# Pairing with a Strand and Filling an Aromatic Pocket: A Minibinder Against Ribosomal Protein L11 Methyltransferase

The target was ribosomal protein L11 methyltransferase from *Liquorilactobacillus*, an enzyme that methylates a protein of the ribosome; the sequence shown may be one domain of it. Every structure and every outcome below is a model's computed view of the interface, not a laboratory measurement.

Target sequence: MEEHGLQWQKLTIKVNNQAQPAVENILVEAGSLGNQLVTIQPAKRVAVIGYFDENEKLTEKLAAIKRKVIALKNFGLDPGSVQLQLEQVDETSWAHQWEKYYHVQHISRFLTIVPRWQDYQARDQREIIMRLDPGKSFGTGMHPTTVLALHQLEFLLSPGASVFDVGAGSGILSIAASLFGAGRTAAFENDLAALQAAKRNLQLNPAAQAVTFQRSDLLAAASGKADLLLANILPEVLLRLIPTAKQYLQLNGRFILSGINLAKRELIIQTLNANGFLIENCSQMGDWCALVAKINQD

The site posed three chemical problems at once. The target strand running through L37, V38, T39 and I40 offered backbone groups to pair with and greasy side chains to cover. Beside it lay an aromatic patch, W94, W98, Y101 and Y102, which called for nonpolar contact. Charged residues, including K10, K136 and E91, were scattered around the edges.

The starting minibinder had 79 residues.

Starting design: MSRREFLERQKAFMERLLLERLRRRGIEADVSSEIEGDTIIFRIEVDLSAPDDLDEPTDVPPLGGVTVKRRVYKRPRRR

Folding the sequences together gives this model.
Amino acid sequence: MEEHGLQWQKLTIKVNNQAQPAVENILVEAGSLGNQLVTIQPAKRVAVIGYFDENEKLTEKLAAIKRKVIALKNFGLDPGSVQLQLEQVDETSWAHQWEKYYHVQHISRFLTIVPRWQDYQARDQREIIMRLDPGKSFGTGMHPTTVLALHQLEFLLSPGASVFDVGAGSGILSIAASLFGAGRTAAFENDLAALQAAKRNLQLNPAAQAVTFQRSDLLAAASGKADLLLANILPEVLLRLIPTAKQYLQLNGRFILSGINLAKRELIIQTLNANGFLIENCSQMGDWCALVAKINQD
Amino acid sequence: MSRREFLERQKAFMERLLLERLRRRGIEADVSSEIEGDTIIFRIEVDLSAPDDLDEPTDVPPLGGVTVKRRVYKRPRRR
């Protein structure tokens, strides 16, 4: 029997200091889970280190990464001599060192979010475990807008329902929808780094079937209608989405909107009303709120 | 846990890893640290005779959207 510990691919790129921020971005876009920076004064050089999941096909990306770094000179960011070093790293005790800083999060009686490295067994057969890569939310707790959206999703989702997730981010709502029994979930995200994080999180949850992530400006790439439309995004972005949302929602479907600070709540409500929606539910956690809307059928 | 408390605990963890590496290599160093936003900064002062490969990173990534920056200064020690 084989037990796999936590394994990483560590990519070190040594460049002139002026190229540092651009190299950090290149590594993040390539899927780095976190970066380190090492400088030695007065040499004016920096080692930028990215850490990648063991399943990331980084060797296939190395040539492209190197070309992007070298090309920085064309944008006035001379990297100087570019040195790349790729290493495999095995850190079997790492999870024990970090478990006191990262906690299992019980979102509801049935939904529990677990960091990828943590051993956790369901307390009973009804508990739904969602595994995620680490992010800010594990250090400070899940953001109220995400908790509110997850609560409404759990409450409103009918088995077999179709779901659209707009601005899916790390994929939390989309993966949860599938784990709650959605028949099909289509997730839309415009940021490539977020899209890659969402795909990695989906791989951590094999029970989440029929979930797709694709690049899209809001719903531009979407076709058809969904029973639930989810959007945990900034109010300014909600204002762009709302006028087009009705065409992607089944007549008796529900629109779950989160990401709304209280100062913007009335503006979002007014915009929903002006676009043929009725507010069915408003929930609040601290200074944040979520809305559930349905199509006004007159 | 607050964001500041999270950063402080990660700083302590990364510092321990750094000090263990320096100890294993027999390198005498003055180490200080600070937090700026989401960045943890270590300042490492070593003698001019110290090895040139002190830019080797730890094997453990920073997590939770944190960046770790290490600045190595080679200079004569007092005396």

Its helix 1 lay near the aromatic patch, and its strand 3 paired with the target strand through the backbones of V68, R70 and V72. Between them, a segment from D55 to L63 crossed K10, I49, Y51 and W94, with a salt bridge from D59 to K10.

## 1. F13T

F13 sat on helix 1 of the binder, its ring against Q97 and W98 of the target. The substitution replaced it with a small, polar threonine. With F13T, the binder was predicted to bind the target about as well as before, so the template stayed unchanged. T13 only grazed Q97, while the binder's P61 picked up contact with W94. That gain may have offset the lost ring contact, though the contacts cannot prove it.

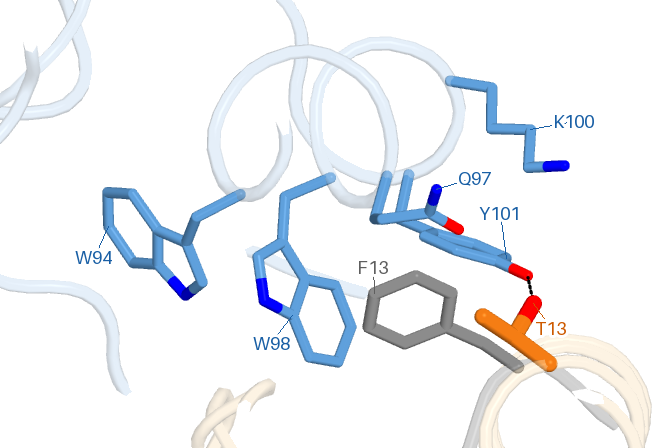
Close-up of F13T, with the old side chain in gray, the new one in orange and target residues, including Q97 and W98, in blue. In every panel, a dashed line is a polar contact in that particular model; the text counts only contacts that most of the models share.

## 2. K69E

K69 lay on strand 3, resting against L37 of the target. The substitution reversed its charge, from lysine to glutamate. The binder with K69E was a predicted stronger hit than the template, and K69E was carried forward. E69 still lay against L37, and P61 again reached W94, a contact that had accompanied no improvement in the first design. The contacts therefore explain little; one possibility is that a negative charge eased the crowding of positive charge along this arginine- and lysine-rich strand.

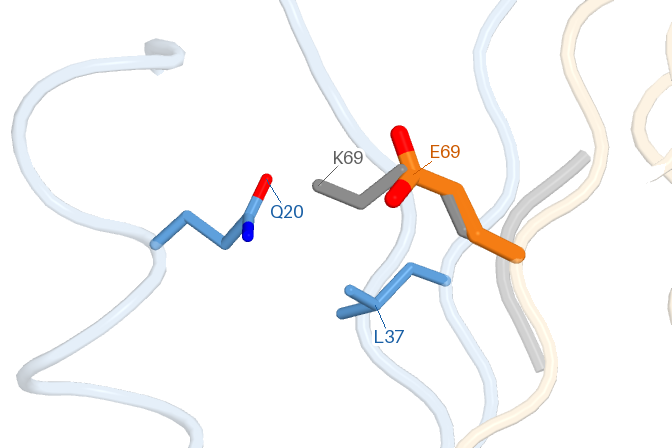
Close-up of K69E, with target residues Q20 and L37.

## 3. P57V

P57, in the short helix 2, packed against K10 and I49 of the target. The substitution put valine there. As long as P57V was included, the binder was expected to underperform the template, which was kept. V57 held no steady contact with the target. Elsewhere, D38 lost its salt bridge with K136 and T58 its hydrogen bond to Q36, although D59 gained one to Y51. The loss of those polar contacts probably outweighed the gain.

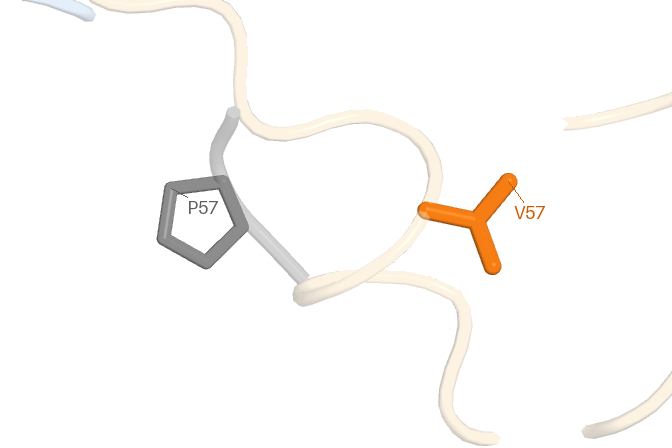
Close-up of P57V, with the old binder laid onto the new pose; no target residue is close enough to be drawn.

## 4. P57L

The same proline, still touching K10 and I49, was next replaced by leucine, a larger and more flexible nonpolar residue. Judged against the template, P57L was predicted to confer much poorer binding, and it was not kept. The model could not settle on a reliable placement for this binder, so there were no new contacts to interpret. Leucine's extra bulk may have fitted poorly here, but that is only an inference.

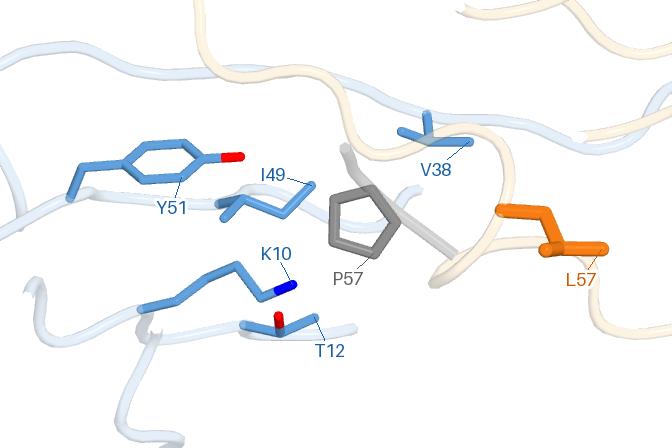
Close-up of P57L, laid onto the earlier design's pose, with target residues including K10, I49 and Y51.

## 5. Y73H

Y73, near the end of strand 3, lay against Q41 of the target. The substitution exchanged its phenol ring for the smaller, more polar ring of histidine. Once Y73H was introduced, the interaction between binder and target was predicted to weaken, and the template stood. H73 still touched Q41, so the list of contacts does not account for the drop. The smaller ring may simply have covered less of the target.

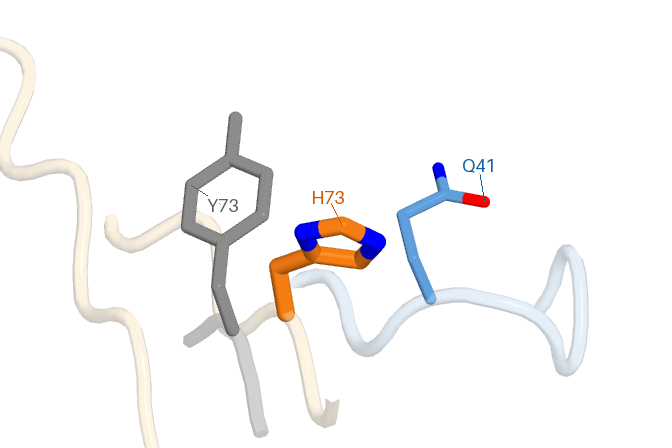
Close-up of Y73H, with target residue Q41.

## 6. V68T

V68, in the middle of strand 3, packed against Q36 while its backbone hydrogen-bonded with that of L37. The substitution brought in threonine, similar in size but carrying a hydroxyl group. With V68T, the binder was predicted to bind far less avidly, and the template was retained. No dependable pose emerged, so the fate of the strand pairing cannot be read. The added polarity may have been unwelcome at a position that had been purely nonpolar.

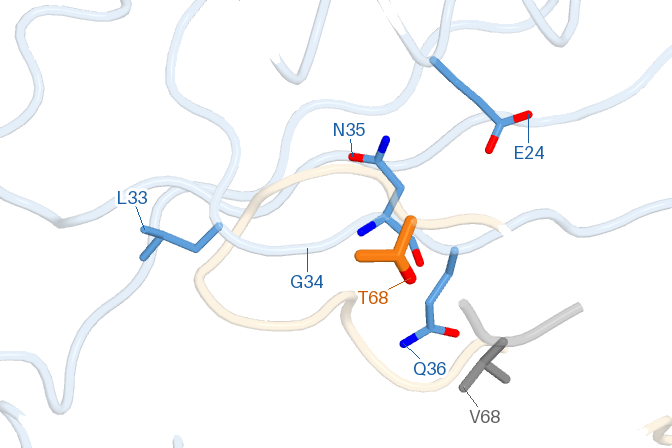
Close-up of V68T, laid onto the earlier design's pose, with target residues including L33, N35 and Q36.

## 7. D52Q

D52 sat in a loop, making only marginal contact with I40 of the target. The substitution replaced its negative charge with a neutral amide. The binder with D52Q was a predicted hit comparable to the template, which did not change. Q52 made the same marginal contact with I40. A side chain this lightly engaged probably had little to lose.

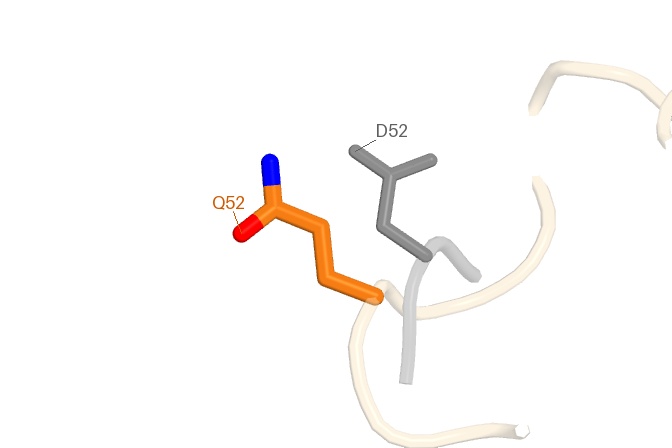
Close-up of D52Q; no target residue is close enough to be drawn.

## 8. L63M

L63, in the loop before strand 3, sat against W94 and W98 in the template. The substitution introduced methionine, also nonpolar but longer and more flexible. As long as L63M was included, the binder was expected to track the template closely, and the template remained in place. M63 touched W94 and W117, and F13 gained contact with W94. Both side chains probably suited this aromatic surface because both are nonpolar.

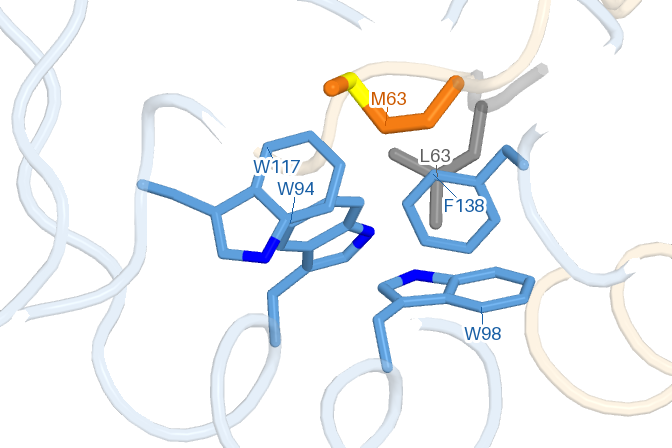
Close-up of L63M, with target residues W94, W98, W117 and F138.

## 9. D55Q

D55, at helix 2, packed against V38 and I40 of the target. The substitution kept a polar side chain but removed the charge. Judged against the template, D55Q was predicted to confer diminished binding, so D55 was kept. Q55 still touched V38 but no longer I40. Losing a negative charge on a stretch that faces the target's K10 and K14 may also have contributed.

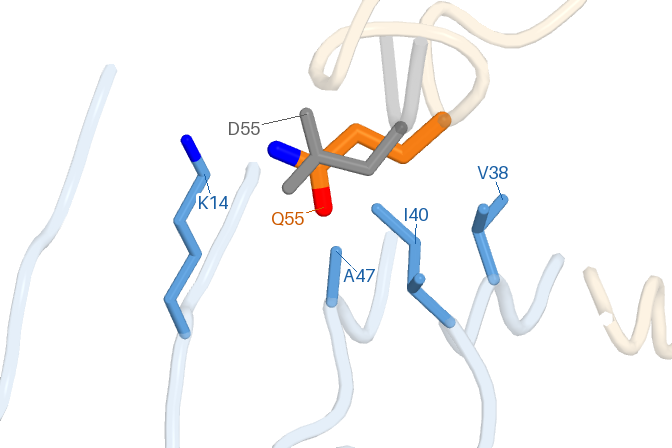
Close-up of D55Q, with target residues including K14, V38 and I40.

## 10. R70W

R70, on strand 3, paired through its backbone with L37 and T39, and its side chain packed on V38. The substitution replaced a charged, flexible side chain with a broad aromatic one. Once R70W was introduced, the interaction was predicted to strengthen greatly, and R70W joined K69E in the template. The strand pairing and the V38 contact persisted, and W70 added a side-chain hydrogen bond to Q36. T58 now engaged K10 and I49, while P57 let go of both and D55 left I40. Tryptophan probably suited the site because it combines a large nonpolar surface with the ability to hydrogen-bond.

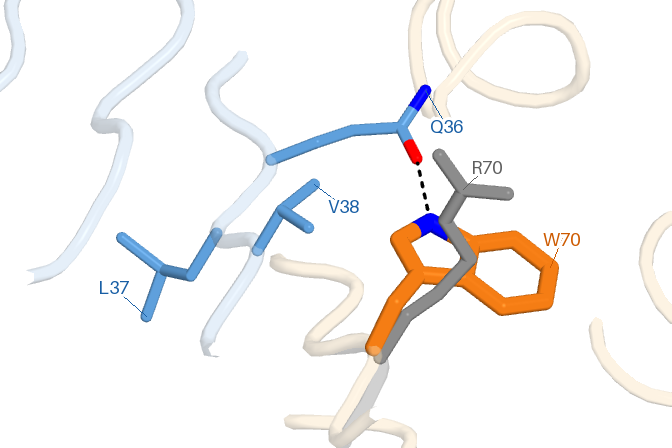
Close-up of R70W, with target residues Q36, L37 and V38.

## 11. R3Y and Y73V

Two substitutions came together. R3, near the start of helix 1, packed on K136 and T140 despite sharing K136's positive charge; it became tyrosine. Y73, against Q41, became valine. With R3Y and Y73V, the binder was predicted to bind less avidly, and neither was kept. Y3 moved to M142, H143 and P144, whereas V73 hardly met Q41. D38 lost its salt bridge with K136, and V68 a backbone hydrogen bond with N35. These losses may explain the result, but the two substitutions cannot be separated.

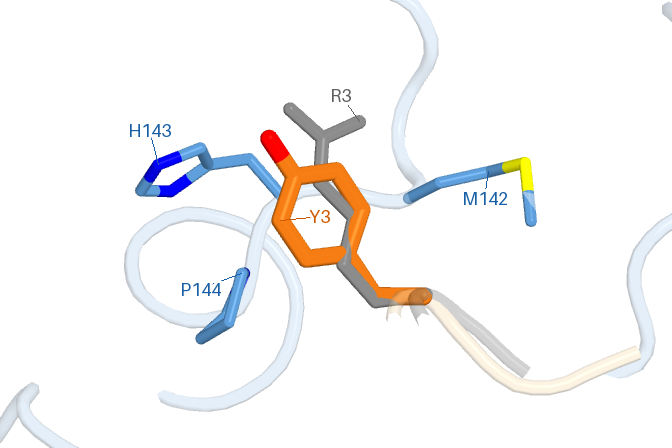
Close-up of R3Y, with the old binder laid onto the new pose and target residues M142, H143 and P144.

## 12. E45D and V60P

E45, on strand 2, had no steady contact with the target; aspartate shortened it while keeping its charge. V60, in the loop after helix 2, packed on W94 and hydrogen-bonded to Q36 through its backbone; it became proline. The binder with E45D and V60P was a predicted hit far weaker than the template, which was kept. P60 touched W94 and W98, but the hydrogen bond to Q36 was gone, as were T58's contacts with K10 and I49. Proline's restricted backbone may have played a part, though this pair alone cannot show which change mattered.

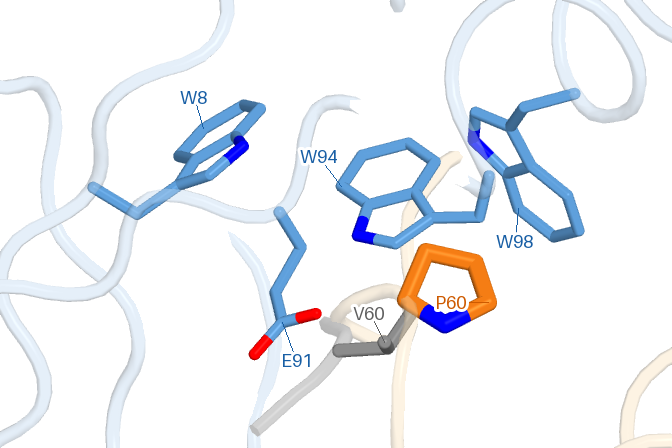
Close-up of V60P, with target residues including E91, W94 and W98.

## 13. F6M and P57L

F6, on helix 1, packed on G139 of the target and became methionine. P57, which since R70W had only brushed Q36, became leucine. As long as F6M and P57L were included, the binder was expected to underperform the template, so both were dropped. Neither new side chain kept a steady target contact. R3 left T140, and the D38 salt bridge with K136 disappeared, while D59 gained a hydrogen bond to Y51. Lost charge pairing may have contributed, but the blame cannot be divided.

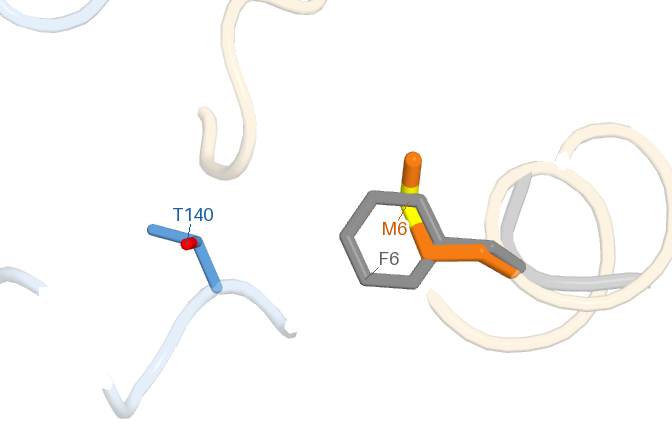
Close-up of F6M, with the old binder laid onto the new pose and target residue T140.

## 14. M14F and P57V

M14, on helix 1, and P57 each only grazed Q36 in the template. The first became phenylalanine, the second valine. Judged against the template, M14F and P57V together were predicted to confer improved binding, and both were carried forward alongside K69E and R70W. F14 and V57 still only grazed Q36. The visible changes lay elsewhere: R3 moved from T140 to P144 and M285, and F6 from G139 to M142, while R9 left Y101. The new nonpolar contacts may have helped, but how the substitutions produced them is unclear.

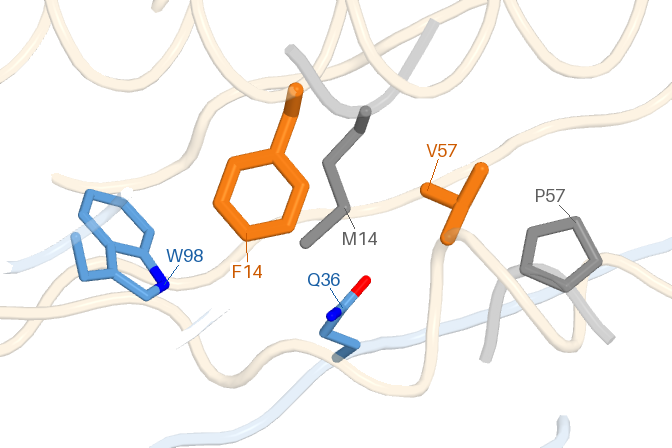
Close-up of M14F and P57V, with target residues Q36 and W98.

## 15. E45D

E45 still had no steady contact with the target. Aspartate was now tried there on its own. Once E45D was introduced, the interaction was predicted to weaken severely, and the template was unchanged. D45 touched nothing on the target either, yet the whole pose shifted: R3 lost P144 and M285, and F6 lost M142. The contacts do not explain why. The shorter side chain may have disturbed the binder itself.

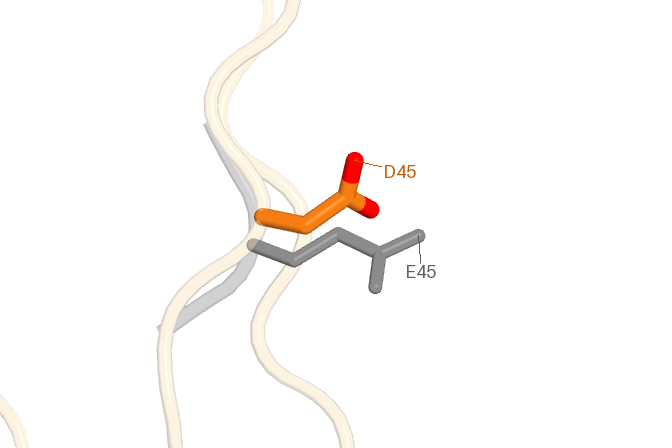
Close-up of E45D; no target residue is close enough to be drawn.

## The best design

The best design was the template reached with M14F and P57V, carrying K69E, R70W, M14F and P57V. It was predicted to be far better than the starting design.

Final design: MSRREFLERQKAFFERLLLERLRRRGIEADVSSEIEGDTIIFRIEVDLSAPDDLDEVTDVPPLGGVTVEWRVYKRPRRR

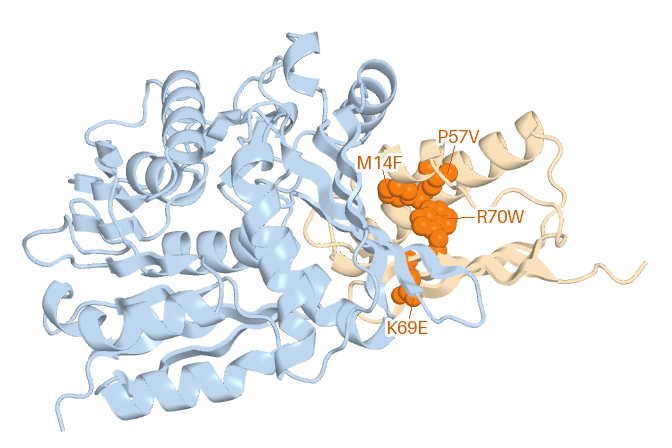
The whole final complex, with the target in pale blue, the binder in pale orange and the side chains that differ from the start as orange spheres.

## What this target wants from a binder

The predictions favor a binder whose strand 3 pairs with the target strand from N35 to Q41. Position 70 carried the largest single gain, favoring a broad aromatic that can also hydrogen-bond near Q36 and V38. Position 68 favors nonpolar valine over threonine, and position 69 glutamate over lysine. Tyrosine at 73 looks worth keeping: histidine was predicted to be worse, and valine was too, though only alongside R3Y.

Around the aromatic patch, position 63 accepts either leucine or methionine, while position 13 tolerated even threonine in the starting design. Near K10, D59 kept its salt bridge in the final design, and D55 is better left charged; D52 appears free to change.

Position 57 depends on its surroundings. Valine was unfavorable before R70W but acceptable afterward in company with M14F, so its own effect remains unknown. Leucine is best avoided: it did badly alone, and again beside F6M. The separate effects of R3Y, F6M, V60P and M14F also remain open.

Finally, contact with the target is not the only guide. E45 touched nothing there, yet shortening it was predicted to be severely harmful, alone as well as with V60P. The predictions favor leaving it as glutamate.